# Mutating a nanobody against a HicB antitoxin

The target is a type II toxin-antitoxin system HicB family antitoxin from Sphingomonadales.

Target sequence: MLSYALRLSGRYDGMVIATIPDVPEARAIGRDDQEACEQALCALEAVLETYQAEGRAFPEPRATGSLTVTTTKYVTLAEA

Starting nanobody, numbered sequentially along the chain: QVQLQESGGGLVQAGGSLRLSCAASGSFFRIFLMGWYRQAPGKEREQVAGIFSRGSTYYADSVKGRFTISRDNDTVYLQMNSLKPEDTAVYYCAADQLDPDGRGILTIYWGQGTQVTVSS

Folding the sequences together gives this model.
Amino acid sequence: MLSYALRLSGRYDGMVIATIPDVPEARAIGRDDQEACEQALCALEAVLETYQAEGRAFPEPRATGSLTVTTTKYVTLAEA
Amino acid sequence: QVQLQESGGGLVQAGGSLRLSCAASGSFFRIFLMGWYRQAPGKEREQVAGIFSRGSTYYADSVKGRFTISRDNDTVYLQMNSLKPEDTAVYYCAADQLDPDGRGILTIYWGQGTQVTVSS
């Protein structure tokens, strides 16, 4: 189980942007906060798959905040 | 593939003005947000201003009221007024493109950067 701080924008053009400060390549949008969080998880998992394929250590979760995104996929897939 | 080219940086005295331009070329499929970031030496890159595909704008608190972002076709402008030494940085144009196969995943493209130096 791996968790990172998540930041949500205000609503612009009916959309919310989700960013992950410790994994800046992982960026997503949604029509509301919930959808943006769901898309951010997908973006995070795609980016971490690239890290794993390159043999890179995953970024440390140094950023703080009340919102987090949590993946269990790489704990389940860690042996790949 | 989006290519971004910045221009308009330079040296200016405090209180002065500069206008940055960012010309976009290549594929504009599903560009959601264009805008400007800046990075001073030893600091993290920060978003300064953005303009969304339907015209909404965003400004960092530190520049609100002094900077104005606008768009004319494929060119995005940043009008910077009442410049302060704290505004000294490399300014980068950026574009967030929606992944053509994904729903809401963004890919960011960067320009090369243009130096803005504000002397006191």

Every structure and binding outcome here is computed, with no affinity measurement behind it.

## 1. Leu33Phe and Phe52Pro

True or false: Leu33Phe with Phe52Pro weakens the nanobody's predicted binding.

True, it weakens. In the starting design, CDR2's Phe52 rests against target Tyr12, Asp13 and Ile17, while CDR1's Leu33 grazes Ile17. The variant cannot be placed reliably on the target. Losing the ring at 52 is a plausible cause, though neither mutation is tested alone. The starting design remains the parent.

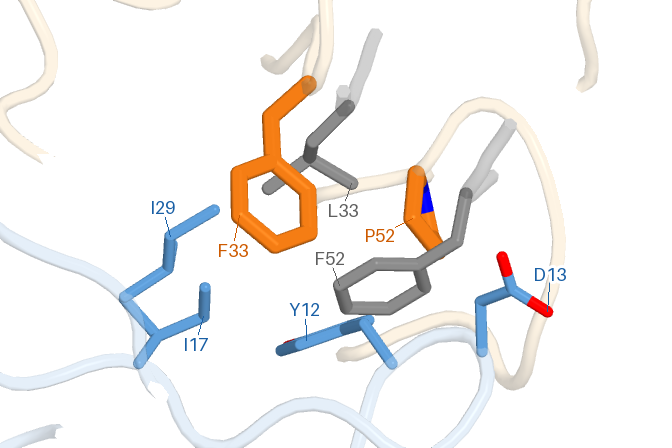
Phe52Pro and Leu33Phe near target Tyr12, Asp13 and Ile17, with old side chains gray, new ones orange and target residues blue. These views use one predicted model apiece and draw its polar contacts as dashes; only those that persist from model to model count as bonds in the text.

## 2. Gly104Arg and Ile108Val

Up, down or flat: where do Gly104Arg and Ile108Val send predicted binding?

Down. In the parent's CDR3, Gly104 forms a backbone-to-backbone hydrogen bond with target Ile29, and Ile108 lies against target Arg27. No dependable pose emerges to show whether the added charge or the shortened side chain matters. Both mutations are dropped.

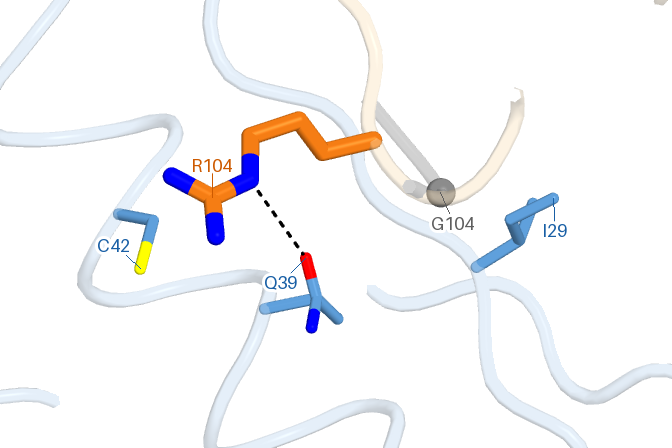
Gly104Arg beside target Ile29, Gln39 and Cys42.

## 3. Ile108Gln

If the budget covers only variants expected to bind better, does Ile108Gln qualify?

It qualifies; predicted binding goes up. Glutamine at this CDR3 position leans on target Arg27 just as isoleucine does. A polar amide may be a better neighbour for charged arginine, although no new hydrogen bond appears. Gln108 is carried forward.

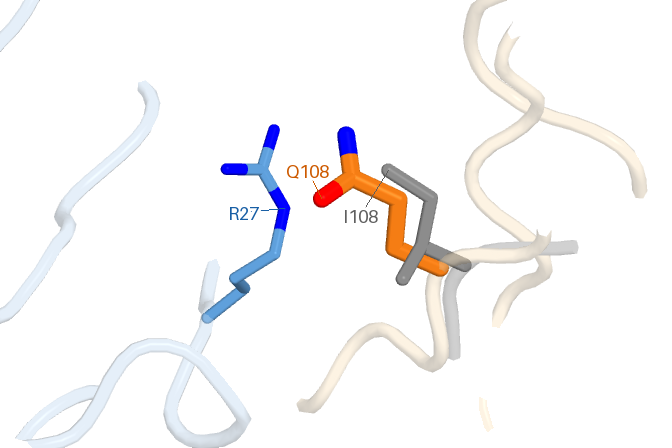
Ile108Gln beside target Arg27.

## 4. Arg54Lys

Does Arg54Lys show enhanced predicted affinity over the parent?

Yes, enhanced. Either CDR2 residue touches target Asp13 and hydrogen-bonds to it through the backbone. With lysine, the backbone of neighbouring Ser53 also bonds to that aspartate, suggesting that the loop settles more snugly around it. Lys54 joins the parent.

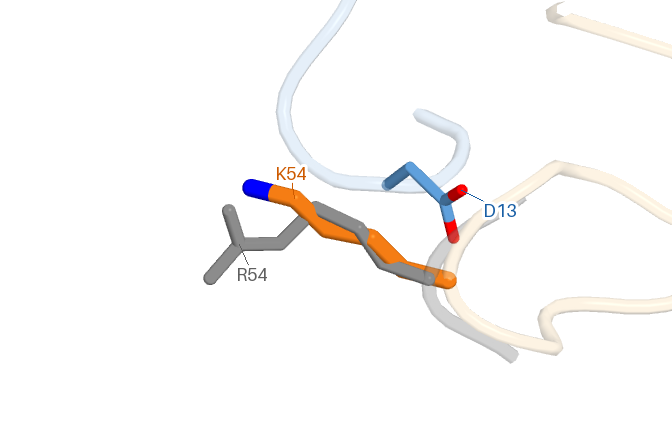
Arg54Lys next to target Asp13.

## 5. Tyr58Ser and Gly104Tyr

Is complex formation favoured or disfavoured by Tyr58Ser with Gly104Tyr?

Disfavoured, by prediction. In CDR3, Tyr104 keeps glycine's backbone bonds to target Ile29 and Gln39 and adds packing against both, plus Met15 and Glu35. In CDR2, Ser58 meets target Tyr12, which the parent's Tyr58 only brushes, but binder Ser56 loses its hydrogen bond to the target's Asp13 backbone. That loss may outweigh the added packing. The parent stays.

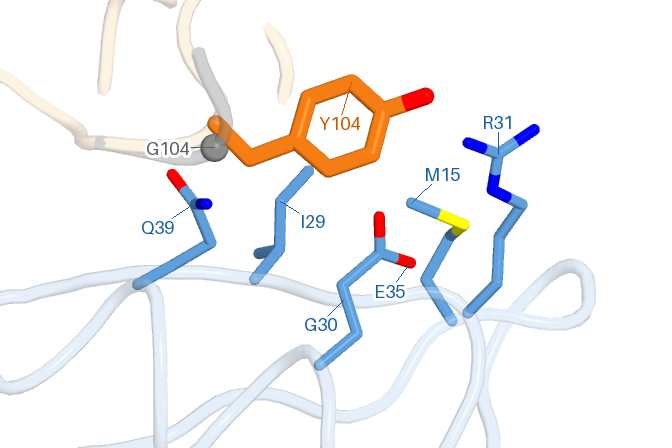
Gly104Tyr among target Met15, Ile29, Glu35 and Gln39.

## 6. Asp99Asn and Gly102Asn

Would Asp99Asn and Gly102Asn tighten or loosen the grip on the target?

Tighten it, in the model. Neither CDR3 position holds a lasting contact in the parent. Asn102 now hydrogen-bonds to target Gln39, while binder Gly104 gives up its bond to that residue and binder Leu106 leaves target Ala28. The new bond may help, but so may removing the charge at 99, which still has no stable contact. Both mutations are kept.

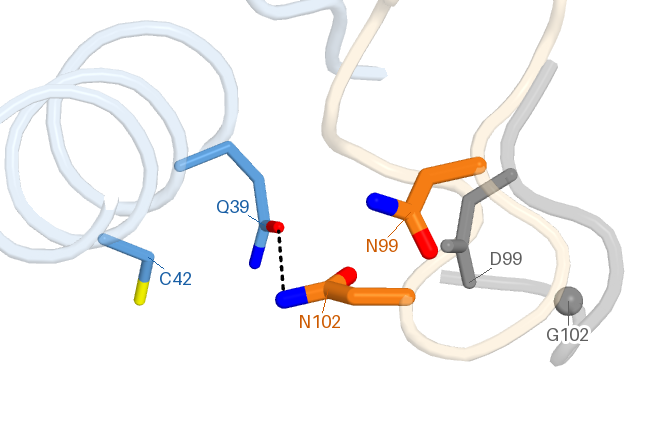
Gly102Asn and Asp99Asn with target Gln39 and Cys42, the old binder overlaid on the new pose.

## 7. Asp96Phe and Gly104Ser

True or false: Asp96Phe with Gly104Ser is predicted to make a weaker binder.

True, and by a wide margin. In the parent's CDR3, Asp96 forms a salt bridge with target Arg27, and Gly104 pairs with the backbone of target Ile29. The variant's placement is uncertain, but phenylalanine cannot form a salt bridge, making it the likelier culprit. Neither mutation is kept.

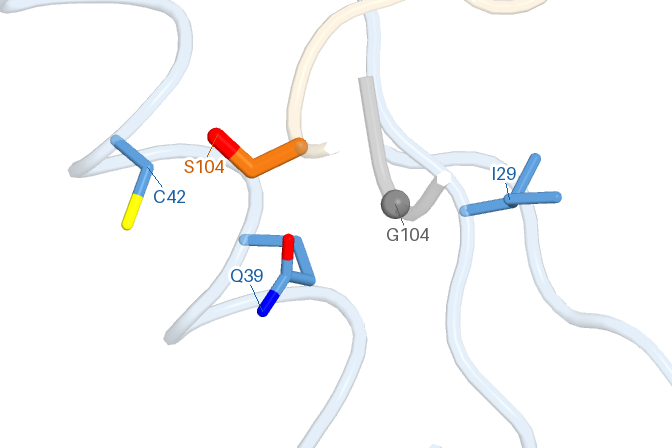
Gly104Ser near target Ile29, Gln39 and Cys42, the variant overlaid on the parent's pose.

## 8. Phe52Asp, Ser56Thr and Ile105Phe

Up, down or flat: how do Phe52Asp, Ser56Thr and Ile105Phe affect computed binding?

Sharply down. In CDR2, Asp52 loses target Ile17 and, despite bonding to the backbone of target Asp13, brings a negative charge close to that acid. Thr56 loses serine's hold on target Tyr12 and Asp13, and hydrogen bonds from binder Ser53 and Asn102 also vanish. CDR3's Phe105 still meets target Cys42 and Ala43, so the damage probably starts in CDR2. All three are discarded.

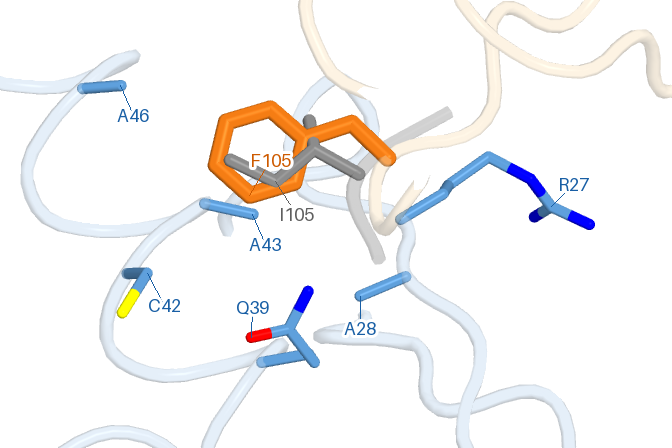
Ile105Phe near target Gln39, Cys42, Ala43 and Ala46.

## 9. Thr57Ala and Asp96Pro

With room only for predicted gains, does Thr57Ala with Asp96Pro make the cut?

It doesn't; modelled binding falls steeply. CDR2's Thr57 merely skims target Tyr12, whereas Asp96 supplies the salt bridge to target Arg27. Proline removes that charge and constrains the backbone. As with the other Asp96 replacement, no trustworthy pose results, which points to the bridge without isolating it. The parent is unchanged.

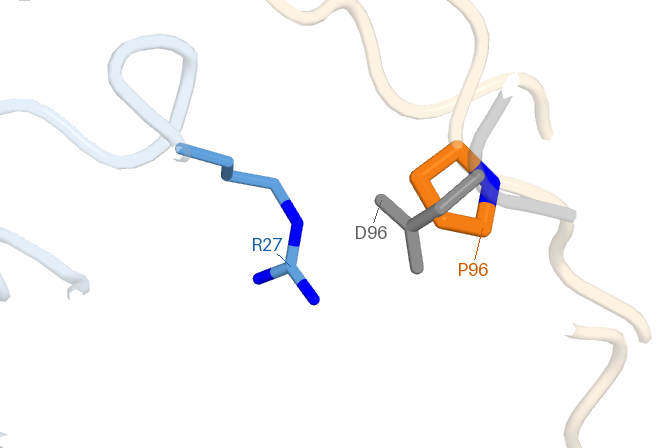
Asp96Pro opposite target Arg27, the variant overlaid on the parent's pose.

## 10. Gln97Ile and Gly104Tyr

Do Gln97Ile and Gly104Tyr enhance affinity over the parent?

Yes, the prediction says they do. Tyr104 preserves the backbone bond to target Ile29 and lays its side chain against Ile29, Glu35 and Gln39. Elsewhere in CDR3, position 97 has no persistent contact before or after, and Leu98 eases away from target Ile29. The ring's packing plausibly helps, which casts suspicion on Tyr58Ser in variant 5. Both mutations enter the parent.

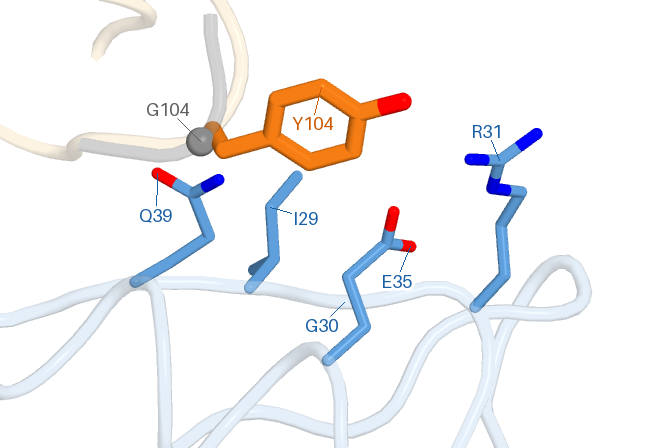
Gly104Tyr alongside target Ile29, Glu35 and Gln39.

## 11. Ser53Thr and Ile105Glu

Do Ser53Thr and Ile105Glu favour or disfavour complex formation?

They strongly disfavour it in the model. CDR2's Thr53 retains the backbone bond to target Asp13. CDR3's Glu105, however, abandons isoleucine's contacts with Cys42 and Ala43 on the target's helix and only just reaches Arg27. A carboxylate probably suits that nonpolar patch poorly, though threonine may share the blame. Both are set aside.

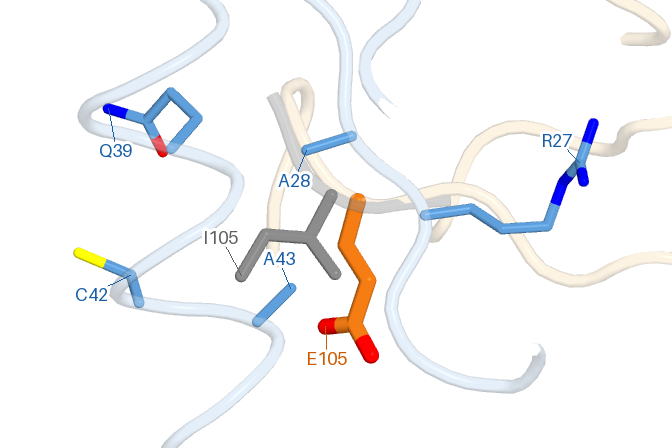
Ile105Glu with target Arg27, Cys42 and Ala43.

## 12. Phe52Tyr, Thr57Ile and Leu98Lys

Would Phe52Tyr, Thr57Ile and Leu98Lys tighten or loosen the predicted grip?

Tighten it. Tyr52 maintains the ring's contacts with target Tyr12, Asp13 and Ile17, and nearby Ser56 gains packing against that aspartate. Like the residues they replace, CDR2's Ile57 and CDR3's Lys98 only graze target Tyr12 and Ile29, respectively. Such similar contacts leave the gain largely unexplained. All three are carried forward.

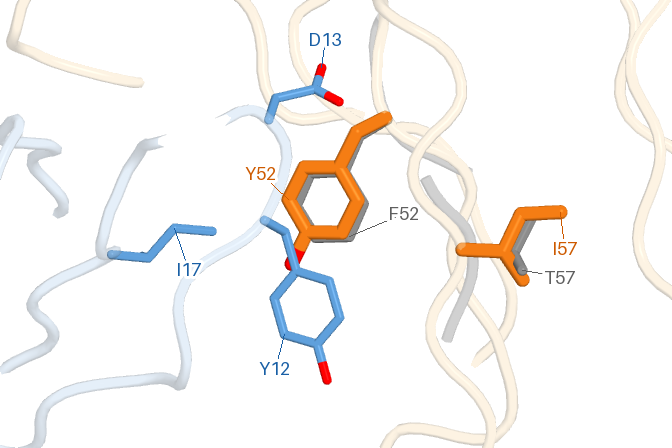
Phe52Tyr and Thr57Ile with target Tyr12, Asp13 and Ile17.

## 13. Tyr52Met

True or false: Tyr52Met weakens computed binding.

True. Methionine keeps target Tyr12 but trades Asp13 and Ile17 for Met15. Binder Phe32 loses target Met15 and Ile17, and binder Ser53 loses its bond to Asp13. New hydrogen bonds, from binder Gln47 to target Tyr12 and binder Gln108 to target Arg27, apparently cannot compensate. A flexible side chain may position this region less well than a flat ring. Tyr52 stays.

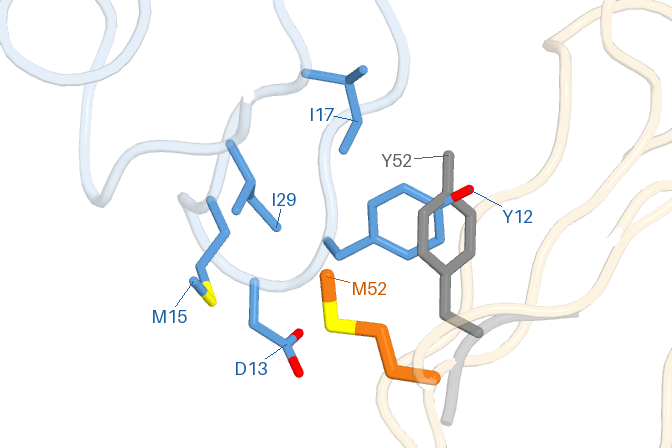
Tyr52Met among target Tyr12, Asp13, Met15 and Ile17.

## 14. Ser53Phe

Up, down or flat: what does Ser53Phe do to predicted binding?

Down, a long way. Serine's backbone bond to target Asp13 disappears, and phenylalanine finds no lasting contact. Binder Lys54 also lets go of that aspartate, and binder Phe32 loses target Met15. The bulky ring likely keeps CDR2 from fitting around Asp13. The parent keeps Ser53.

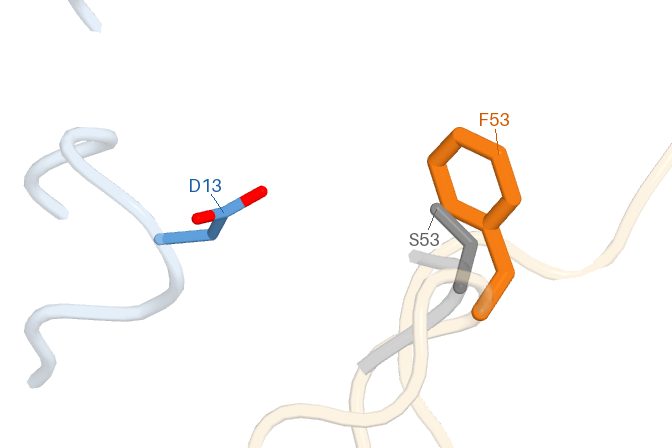
Ser53Phe with target Asp13.

## 15. Tyr52Trp and Ser53Thr

On a budget reserved for predicted improvements, does Tyr52Trp with Ser53Thr qualify?

It doesn't; computed binding drops heavily. Tryptophan keeps target Ile17 but shifts from Tyr12 and Asp13 to Met15 and Ile29. Thr53 loses the Asp13 bond, while binder Asn102 and Ile105 lose target Gln39 and Cys42, respectively. Because threonine retains its bond in variant 11, the larger ring may drive this shift, although both Thr53 variants fare badly. The parent stands.

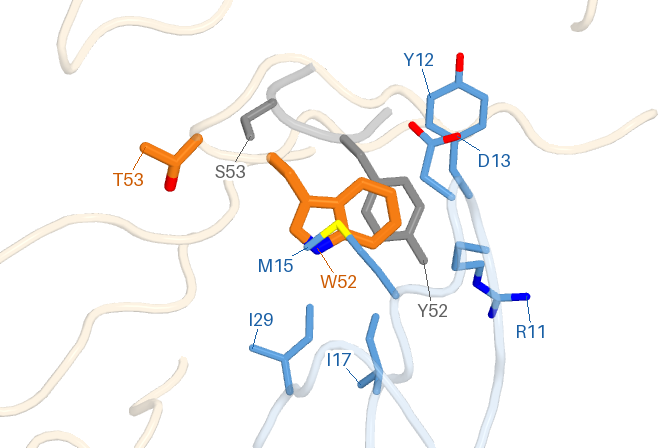
Tyr52Trp and Ser53Thr with target Tyr12, Asp13, Met15, Ile17 and Ile29.

## 16. Tyr52Asp

Does Tyr52Asp show enhanced predicted affinity over the parent?

No, diminished. Aspartate still touches target Tyr12 but loses Asp13 and Ile17. Binder Ser53, Lys54 and Ser56 all lose their backbone bonds to target Asp13, consistent with a missing ring and repulsion between two acids. The mutation is dropped.

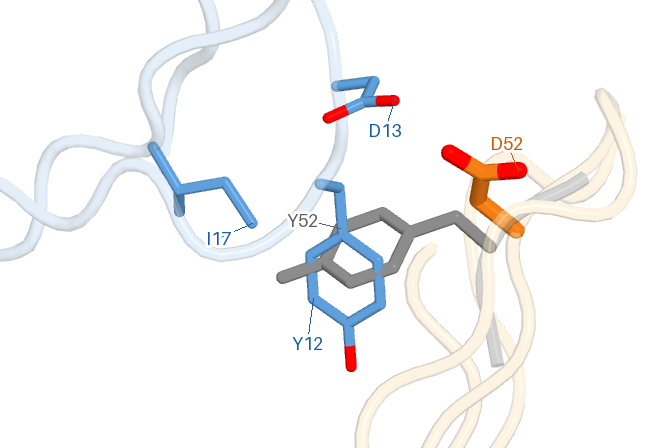
Tyr52Asp with target Tyr12, Asp13 and Ile17.

## What does this target want from a binder?

The best design is variant 12, predicted to bind far better than the start and modelled with a confident interface. It carries Phe52Tyr, Arg54Lys, Thr57Ile, Gln97Ile, Leu98Lys, Asp99Asn, Gly102Asn, Gly104Tyr and Ile108Gln.

Final sequence: QVQLQESGGGLVQAGGSLRLSCAASGSFFRIFLMGWYRQAPGKEREQVAGIYSKGSIYYADSVKGRFTISRDNDTVYLQMNSLKPEDTAVYYCAADIKNPDNRYILTQYWGQGTQVTVSS

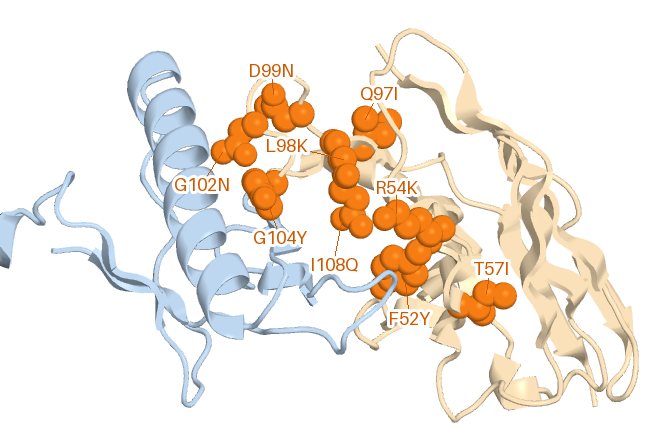
The whole final complex, with the target pale blue, the binder pale orange and side chains that differ from the start as orange spheres.

The predictions favour a CDR2 that surrounds target Asp13 with hydrogen bonds from Ser53, Lys54 and Ser56. They prefer tyrosine or phenylalanine at binder position 52, spanning target Tyr12, Asp13 and Ile17. Nearby, binder Tyr58 meets target Tyr12, and binder Phe32 covers the target's nonpolar Met15, Ile17 and Ile29.

In CDR3, they favour an acid at 96 and glutamine at 108 beside target Arg27, with the backbones of 104 and 106 bonded to the target's strand at Ile29 and Arg27. Against the target's helix, the preferred design places Tyr104 on Glu35 and Gln39, a hydrogen-bonding Asn102 at Gln39, and a hydrophobic Ile105 on Cys42 and Ala43.

Single mutations argue against methionine or aspartate at binder position 52 and a bulky ring at 53. With less certainty, since the mutations come in combinations, the predictions also discourage proline or tryptophan at 52, threonine at 53 or 56, serine at 58, an acid at 105 and giving up Asp96.